# A nanobody against an ArnR1-like winged helix-turn-helix domain

A tryptophan stood out at this site, offering its broad aromatic face from one of the target's helices. The target was an ArnR1-like winged helix-turn-helix domain-containing protein from Methanosarcinales, and the binder was a nanobody, numbered sequentially. All structures and effects came from computational prediction, and real binding could differ.

Target: MRDLIITSNRNYNGDILRKDRSRWEIVQDLLKVTKEEKKVKKTRIMQGAYLDWRNFQRYFVFLLEEGLIENCDSNCYEITKRGEELIRRLDQVDEILNRKV

Starting nanobody: DVQLQESGGGSVQAGGSLTLSCTASGLVEEIEIMGWYRQAPGKERELIATIDDDGNPRYKDSVQGRFIITRDNTGDNTKSTVTLQMNRLKPEDTAVYYCNTVASASDEETWGQGTRVTVSS

The predicted pose of the binder on its target:
């Protein structure tokens, strides 16, 4: 199974949240861009999530392999039902973690 | 293959302007993204602006409003040129600037040789 953790940034102490964006915040952003754009080309997803090409490629491979997005045609991608479910669950985690009351 | 030729660097006083240019030749019709990175001394290279084949730009927050990226694809498909207009330059903009292109269908990324920009106070 492909490890989502970017090898150059893995520190083996298990901290997957980074100062700027955590790995799942990036996954969430990528999936939301893909959902909103519907049938969208690869580079549009990259630009919409504000990632450089090298980092984007690692996440993009993960999204495809996990069935969170799928190819619809040449240079065309769309979110799957599994990807939409992941967005919903990540939103629920965000609500729990960011609730102040 | 894609070849990149950069130009336009140099020295300028703070508050000044410079324009960087990068011309891609070769298999340019496959290029979806053109962009600019920079690397200040002792820092990691960072992406500062991109523009896609429809002309949609994206900017890093630190240059938003000061830098303008534009793209001109010639009608004969032999060259594509990306330009970075840098306005209201600050000493912290001092870096080597790299042109970058992405051909996503082939998963290929191409880099320019780097152009030095120095901004003095």
């Amino acid at each position: 199974m492909r490890d989502l953790i970017i090898t150059s940034n893995r520190n083996y102490n298990g901290d997957i949240l980074r100062k700027d964006r955590s790995r799942w915040e990036i996954v969430q952003d990528l999936l939301k861009v893909t959902k909103e754009e519907k049938k969208v080309k690869k580079t549009r997803i990259m630009q919409g999530a504000y990632l450089d090409w090298r980092n984007f490629q690692r996440y993009f491979v993960f999204l495809l392999e996990e069935g969170l997005i799928e190819n619809c045609d040449s240079n065309c991608y769309e979110i799957t039902k599994r990807g939409e479910e992941l967005i919903r669950r990540l939103d629920q985690v965000d609500e729990i973690l960011n609730r102040k009351v | 293959d894609v070849q990149l030729q950069e130009s336009g660097g140099g020295s300028v006083q703070a508050g000044g302007s410079l324009t960087l240019s990068c011309t891609a030749s070769g298999l340019v019709e496959e290029i979806e993204i053109m962009g600019w990175y920079r690397q200040a001394p002792g820092k990691e290279r960072e992406l500062i602006a991109t523009i896609d084949d429809d002309g949609n730009p994206r900017y890093k927050d630190s240059v938003q409003g000061r830098f303008i990226i534009t793209r001109d694809n010639t009608g004969d498909n032999t060259k594509s040129t990306v330009t970075l207009q840098m306005n209201r330059l600050k000493p912290e903009d001092t870096a080597v600037y790299y042109c970058n292109t992405v051909a996503s269908a082939s998963d290929e990324e191409t880099w320019g040789q780097g152009t030095r920009v120095t901004v003095s106070s």

The tryptophan, target Trp53, initially met Val102, Ser104 and Glu109 of the binder's CDR3. Ile33 in CDR1 rested against the target's helical Thr43, Met46 and Gln47, while CDR2 faced target Lys41, Arg44 and Gln47.

## The Gln47 and Trp53 faces of the target

T50K + D107L brought a large predicted loss. Binder Thr50 had hydrogen-bonded to target Gln47, and binder Asp107 had formed a salt bridge with target Lys42 and a hydrogen bond with Gln57. The mutant could not be placed reliably, so its contacts were unknown.

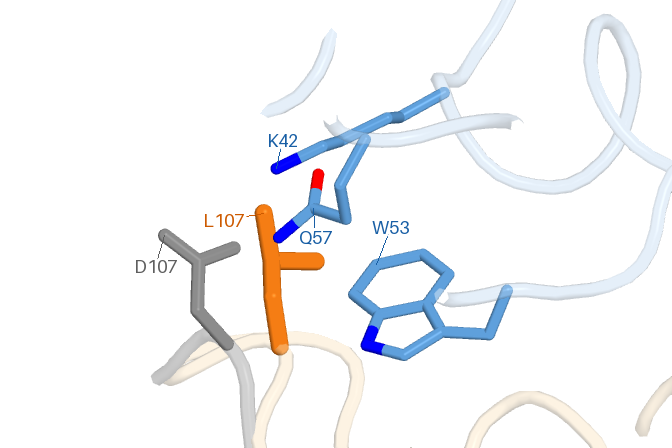
D107L laid onto the earlier pose near target Lys42, Trp53 and Gln57, with the old side chain gray, the new one orange and target residues blue. Throughout, dashed lines are the polar contacts of just the one model drawn; only those that persist from model to model count as bonds in the text.

T50D + S104P was expected to enhance affinity and became the current lead. Binder Asp50 kept the hydrogen bond to target Gln47, while Pro104 touched target Thr43 as well as Trp53. The pose shifted, and binder Arg58 gained a hydrogen bond to the target backbone. Proline's rigid, nonpolar ring may have suited the tryptophan, but neither mutation could be credited alone.

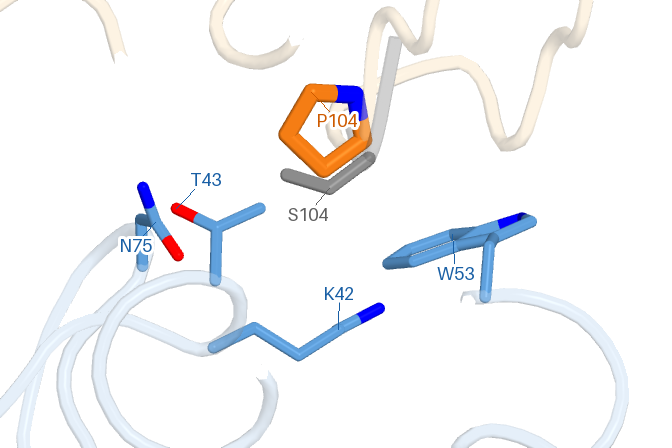
S104P beside target Lys42, Thr43, Trp53 and Asn75.

## CDR2 and its neighbouring loops

D52E + Y59P made a much poorer predicted binder. The longer Glu52 stayed against target Gln47 and reached Lys41 for a salt bridge. However, Pro59 lost the tyrosine's faint contact with target Leu17, and binder Leu47 and Arg58 left that residue too. Proline may have distorted the binder's backbone.

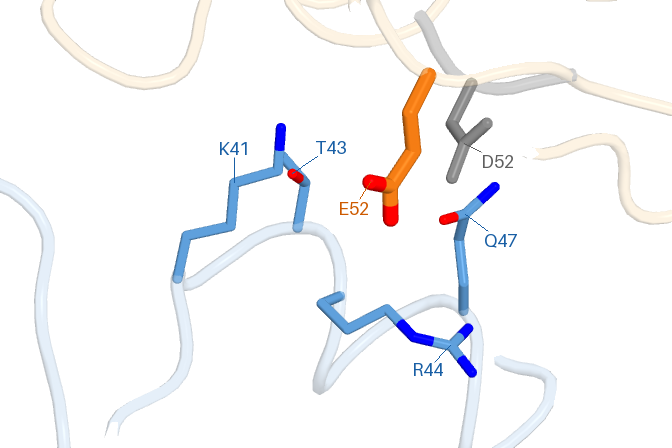
D52E among target Lys41, Thr43, Arg44 and Gln47.

With D53W + P104H, the modelled interaction got far weaker. Binder position 53 gave up its salt bridge to target Lys41 for no lasting contact, and His104 met target Asn75 instead of Thr43 and Trp53. In the shifted pose, binder Asp50 also lost target Gln47.

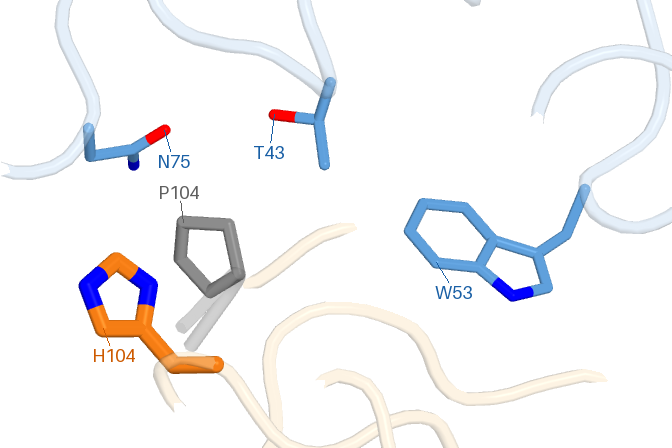
P104H with target Thr43, Trp53 and Asn75.

E32V + D52W was predicted to be very harmful. Binder Val32 could not replace the glutamate's hydrogen bonds to target Thr43 and Asn75. The new tryptophan covered target Thr43, Met46 and Gln47, but the pose moved and binder Ile33 lost Thr43 and Gln47, suggesting competition for that surface.

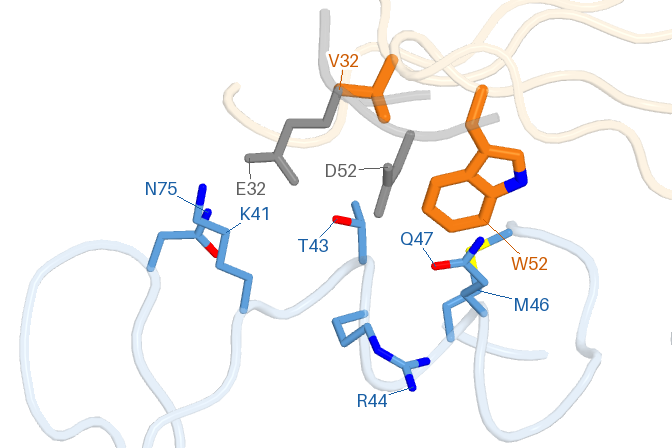
E32V + D52W around target Thr43, Met46, Gln47 and Asn75.

D52N gave a predicted gain and was carried forward with T50D + S104P as the current lead. The binder's aspartate had simply rested against target Gln47, whereas asparagine hydrogen-bonded to it and touched Arg44. Binder Asp53 and Asp54 gained salt bridges to that arginine. The amide, which can donate as well as accept hydrogen bonds, probably helped position this acidic loop.

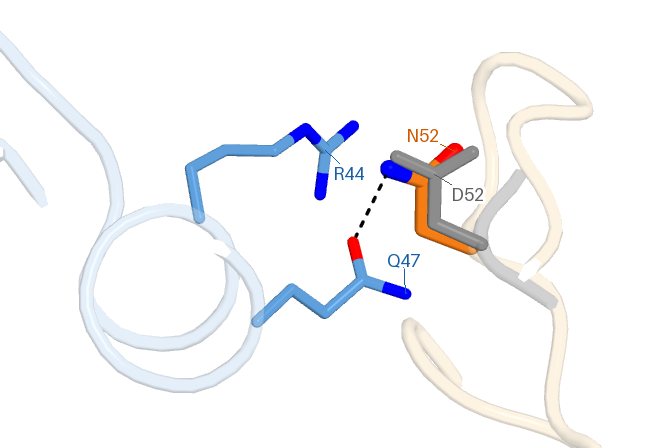
D52N beside target Arg44 and Gln47.

## CDR1 and CDR3 against the target helices

I33M was expected to reduce affinity. Methionine touched the same target residues, Thr43, Met46 and Gln47, but binder Asp50 and Arg58 lost their hydrogen bonds to Gln47. The flexible, unbranched chain may have fitted less precisely.

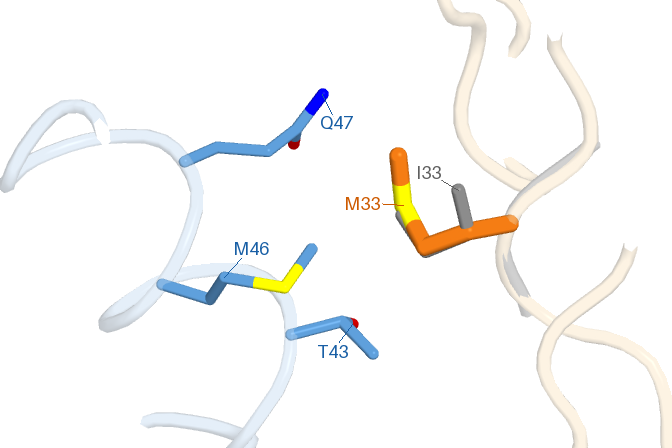
I33M against target Thr43, Met46 and Gln47.

A large predicted loss followed I33T + E109V. The smaller, polar Thr33 only grazed the target patch that isoleucine had covered, while Val109 stayed against target Trp53. The contacts pointed toward binder position 33, although the pair did not isolate it.

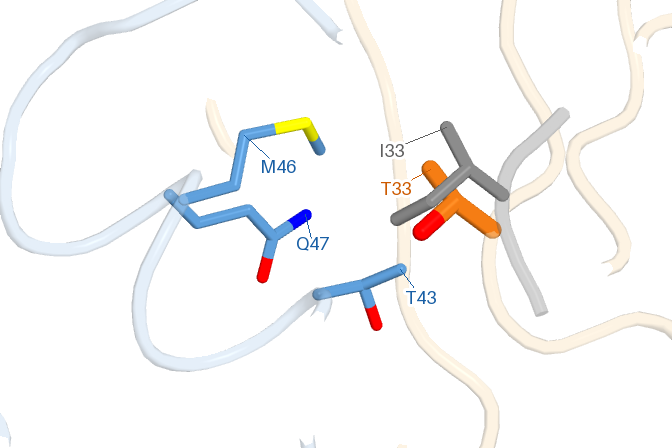
I33T near target Thr43, Met46 and Gln47.

V102F + D107E made the modelled interaction much weaker. Binder Phe102 still met target Trp53, but Glu107 lost the aspartate's hydrogen bonds to target Trp53 and Gln57, despite keeping its charge. CDR2 also lost its salt bridges to target Arg44. Either larger side chain could have unsettled the fit.

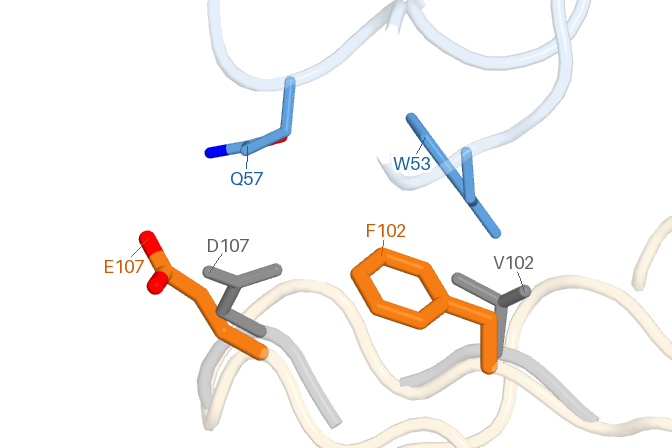
V102F + D107E near target Trp53 and Gln57, with the old binder laid onto the new pose.

N52D + P104Q was a poorer predicted binder. The restored binder Asp52 paired with target Arg44, but lost the hydrogen bond to Gln47, and binder Asp53 lost its own bridge to the arginine. Gln104, like histidine earlier, left target Thr43 and Trp53 for Asn75.

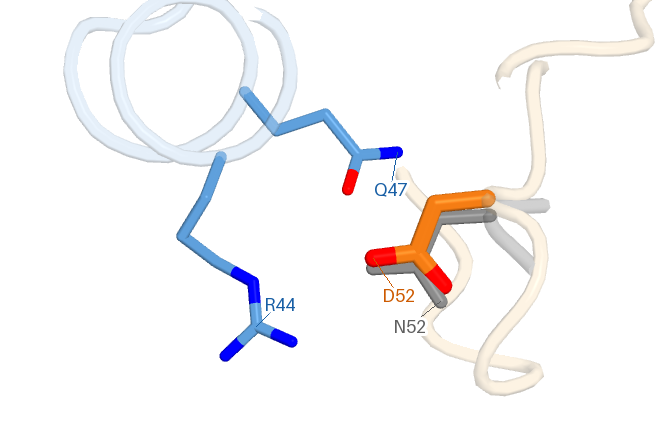
N52D beside target Arg44 and Gln47.

P104T alone was predicted to be harmful. Threonine stayed against target Trp53 and made a backbone hydrogen bond to Lys42, but lost Thr43. Binder Ile33 also slipped off target Gln47. Proline's hold on both Thr43 and Trp53 was apparently worth more than the added bond.

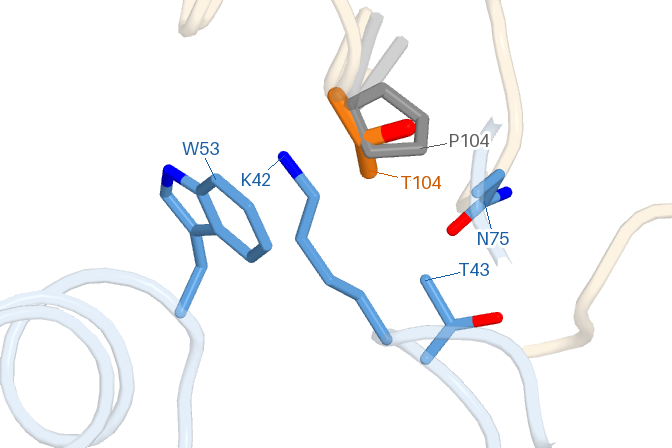
P104T among target Lys42, Thr43, Trp53 and Asn75.

## Polar contacts in CDR2 and CDR3

R58G produced a predicted loss. The binder's arginine had hydrogen-bonded to the backbone of target Gln47 and Leu51, whereas glycine merely brushed Gln47 and Tyr50. The pose shifted and the salt bridges to target Arg44 disappeared, suggesting that Arg58 had anchored CDR2.

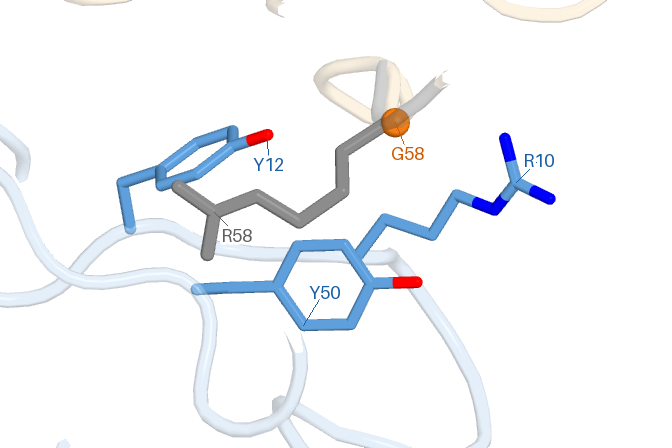
R58G near target Arg10, Tyr12 and Tyr50, with the old binder laid onto the new pose.

The modelled interaction got weaker with N52Y. Tyrosine lay against target Thr43 and Gln47 without the asparagine's hydrogen bond or its contact with Arg44. Binder Ile33 and Asp50 both lost Gln47, so the ring probably crowded its neighbours, as tryptophan may have done.

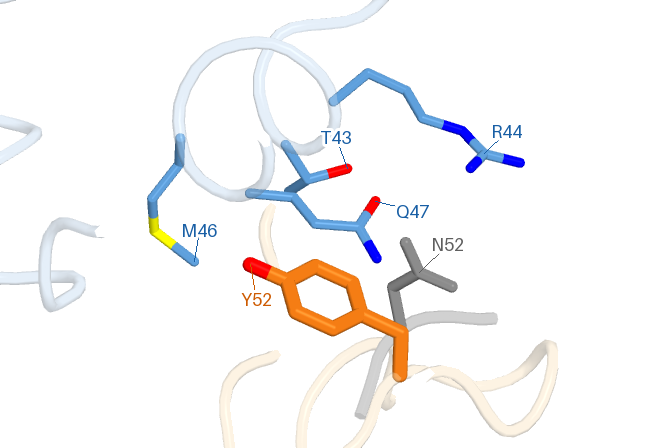
N52Y among target Thr43, Arg44, Met46 and Gln47.

D107S + E109K was expected to reduce affinity sharply. Binder Asp107 had bonded to target Trp53 and Gln57, and Glu109 had lain against Trp53. Neither replacement kept a stable contact, and the pose moved. Shortening one side chain and reversing the other's charge seemed to loosen this end of CDR3.

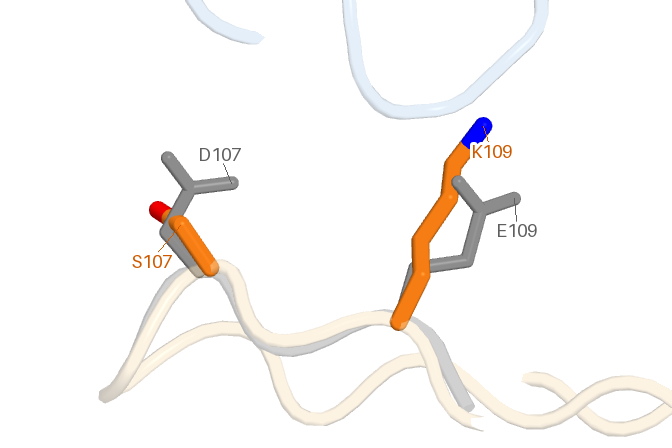
D107S + E109K with the old binder laid onto the new pose and no target residue close enough to draw.

N52L + R58K was predicted to be harmful. Binder Leu52 touched target Thr43, Arg44 and Gln47, but its side chain could not hydrogen-bond. Lys58 lay against target Gln47 and Tyr50 without the arginine's backbone bonds, and the pose shifted. Positive charge alone apparently could not stand in for the guanidinium group.

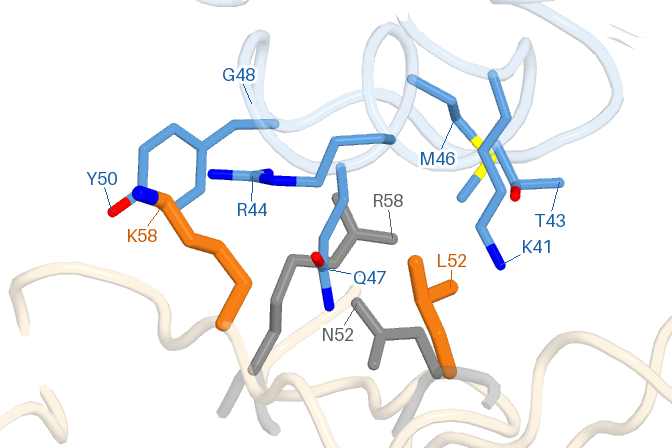
N52L + R58K around target Thr43, Arg44, Gln47 and Tyr50.

## The nonpolar patches and the rim

I33S made a far poorer predicted binder. Serine scarcely reached target Thr43 and Met46 and lost Gln47, while binder Asn52 and Asp53 let go of target Arg44. Together with the methionine and threonine mutants, this suggested a need for both nonpolar bulk and isoleucine's shape.

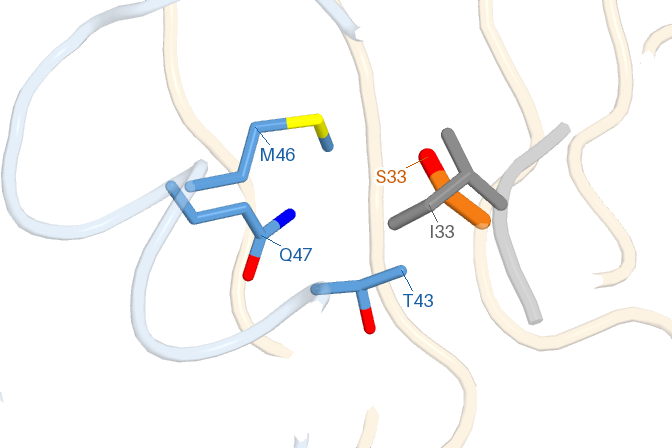
I33S near target Thr43, Met46 and Gln47.

V102I left predicted affinity about the same and was not kept. Isoleucine rested against target Trp53 just as valine had, and its extra carbon brought no new contact.

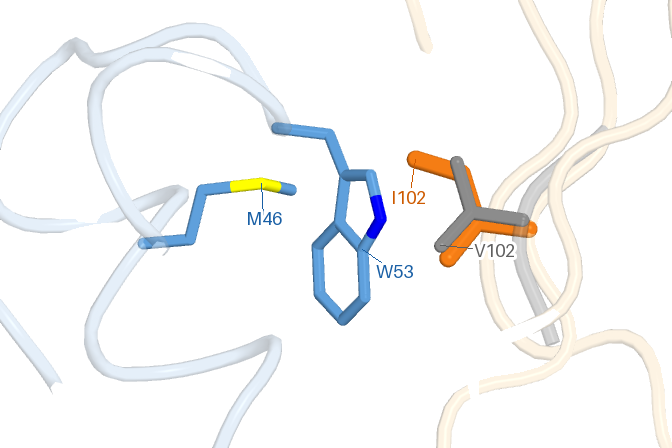
V102I beside target Met46 and Trp53.

D107Y caused a large predicted loss. Tyrosine leaned against target Gln57 but lost the hydrogen bonds to it and to Trp53. Every mutant replacing binder Asp107 had fared much worse, and this single mutation supported a need for the short carboxylate.

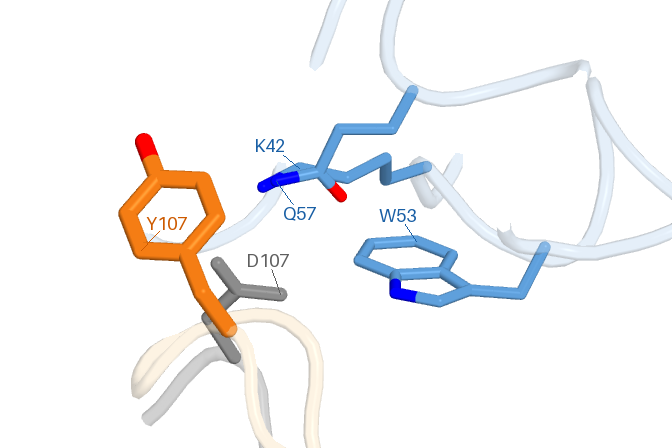
D107Y near target Lys42, Trp53 and Gln57.

Y59F was predicted to be harmless, with no gain, and the current lead stayed. The binder's tyrosine had only skimmed target Ile16, and phenylalanine made no lasting contact, so the hydroxyl seemed dispensable.

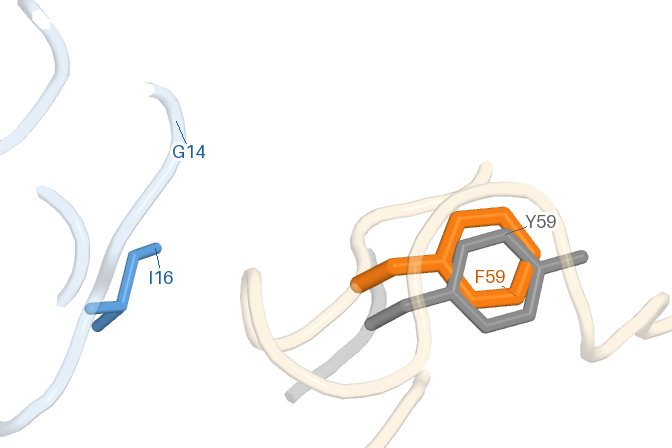
Y59F near target Gly14 and Ile16.

## What the predictions favored

The best design carried T50D + D52N + S104P. It was a far better predicted binder than the starting nanobody, with moderate confidence in its interface.

Final nanobody: DVQLQESGGGSVQAGGSLTLSCTASGLVEEIEIMGWYRQAPGKERELIADINDDGNPRYKDSVQGRFIITRDNTGDNTKSTVTLQMNRLKPEDTAVYYCNTVAPASDEETWGQGTRVTVSS

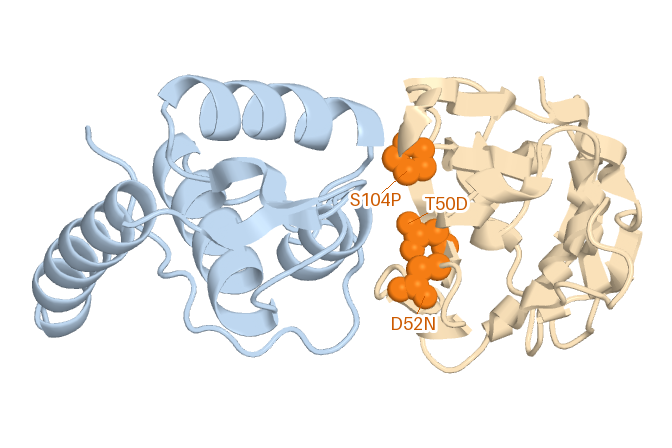
The final complex, with the target pale blue, the binder pale orange and side chains that differ from the start as orange spheres.

Along the target's Thr43–Gln47 helix, the predictions favored a branched, nonpolar isoleucine at binder position 33 and a compact amide at 52. Target Gln47 took hydrogen bonds from binder Asp50 and Asn52, while binder Arg58 gripped the target backbone. Binder Asp53 and Asp54 complemented the basic patch of target Lys41 and Arg44, and binder Glu32 bonded to target Thr43 and Asn75.

Around target Trp53, they favored proline at binder position 104, valine or isoleucine at 102, and aspartate at 107 to bond with both the tryptophan and target Gln57. They disfavored bulky side chains at binder position 52, small polar ones at 33, and replacement of Arg58, Pro104 or Asp107, even when the substitute offered a new contact.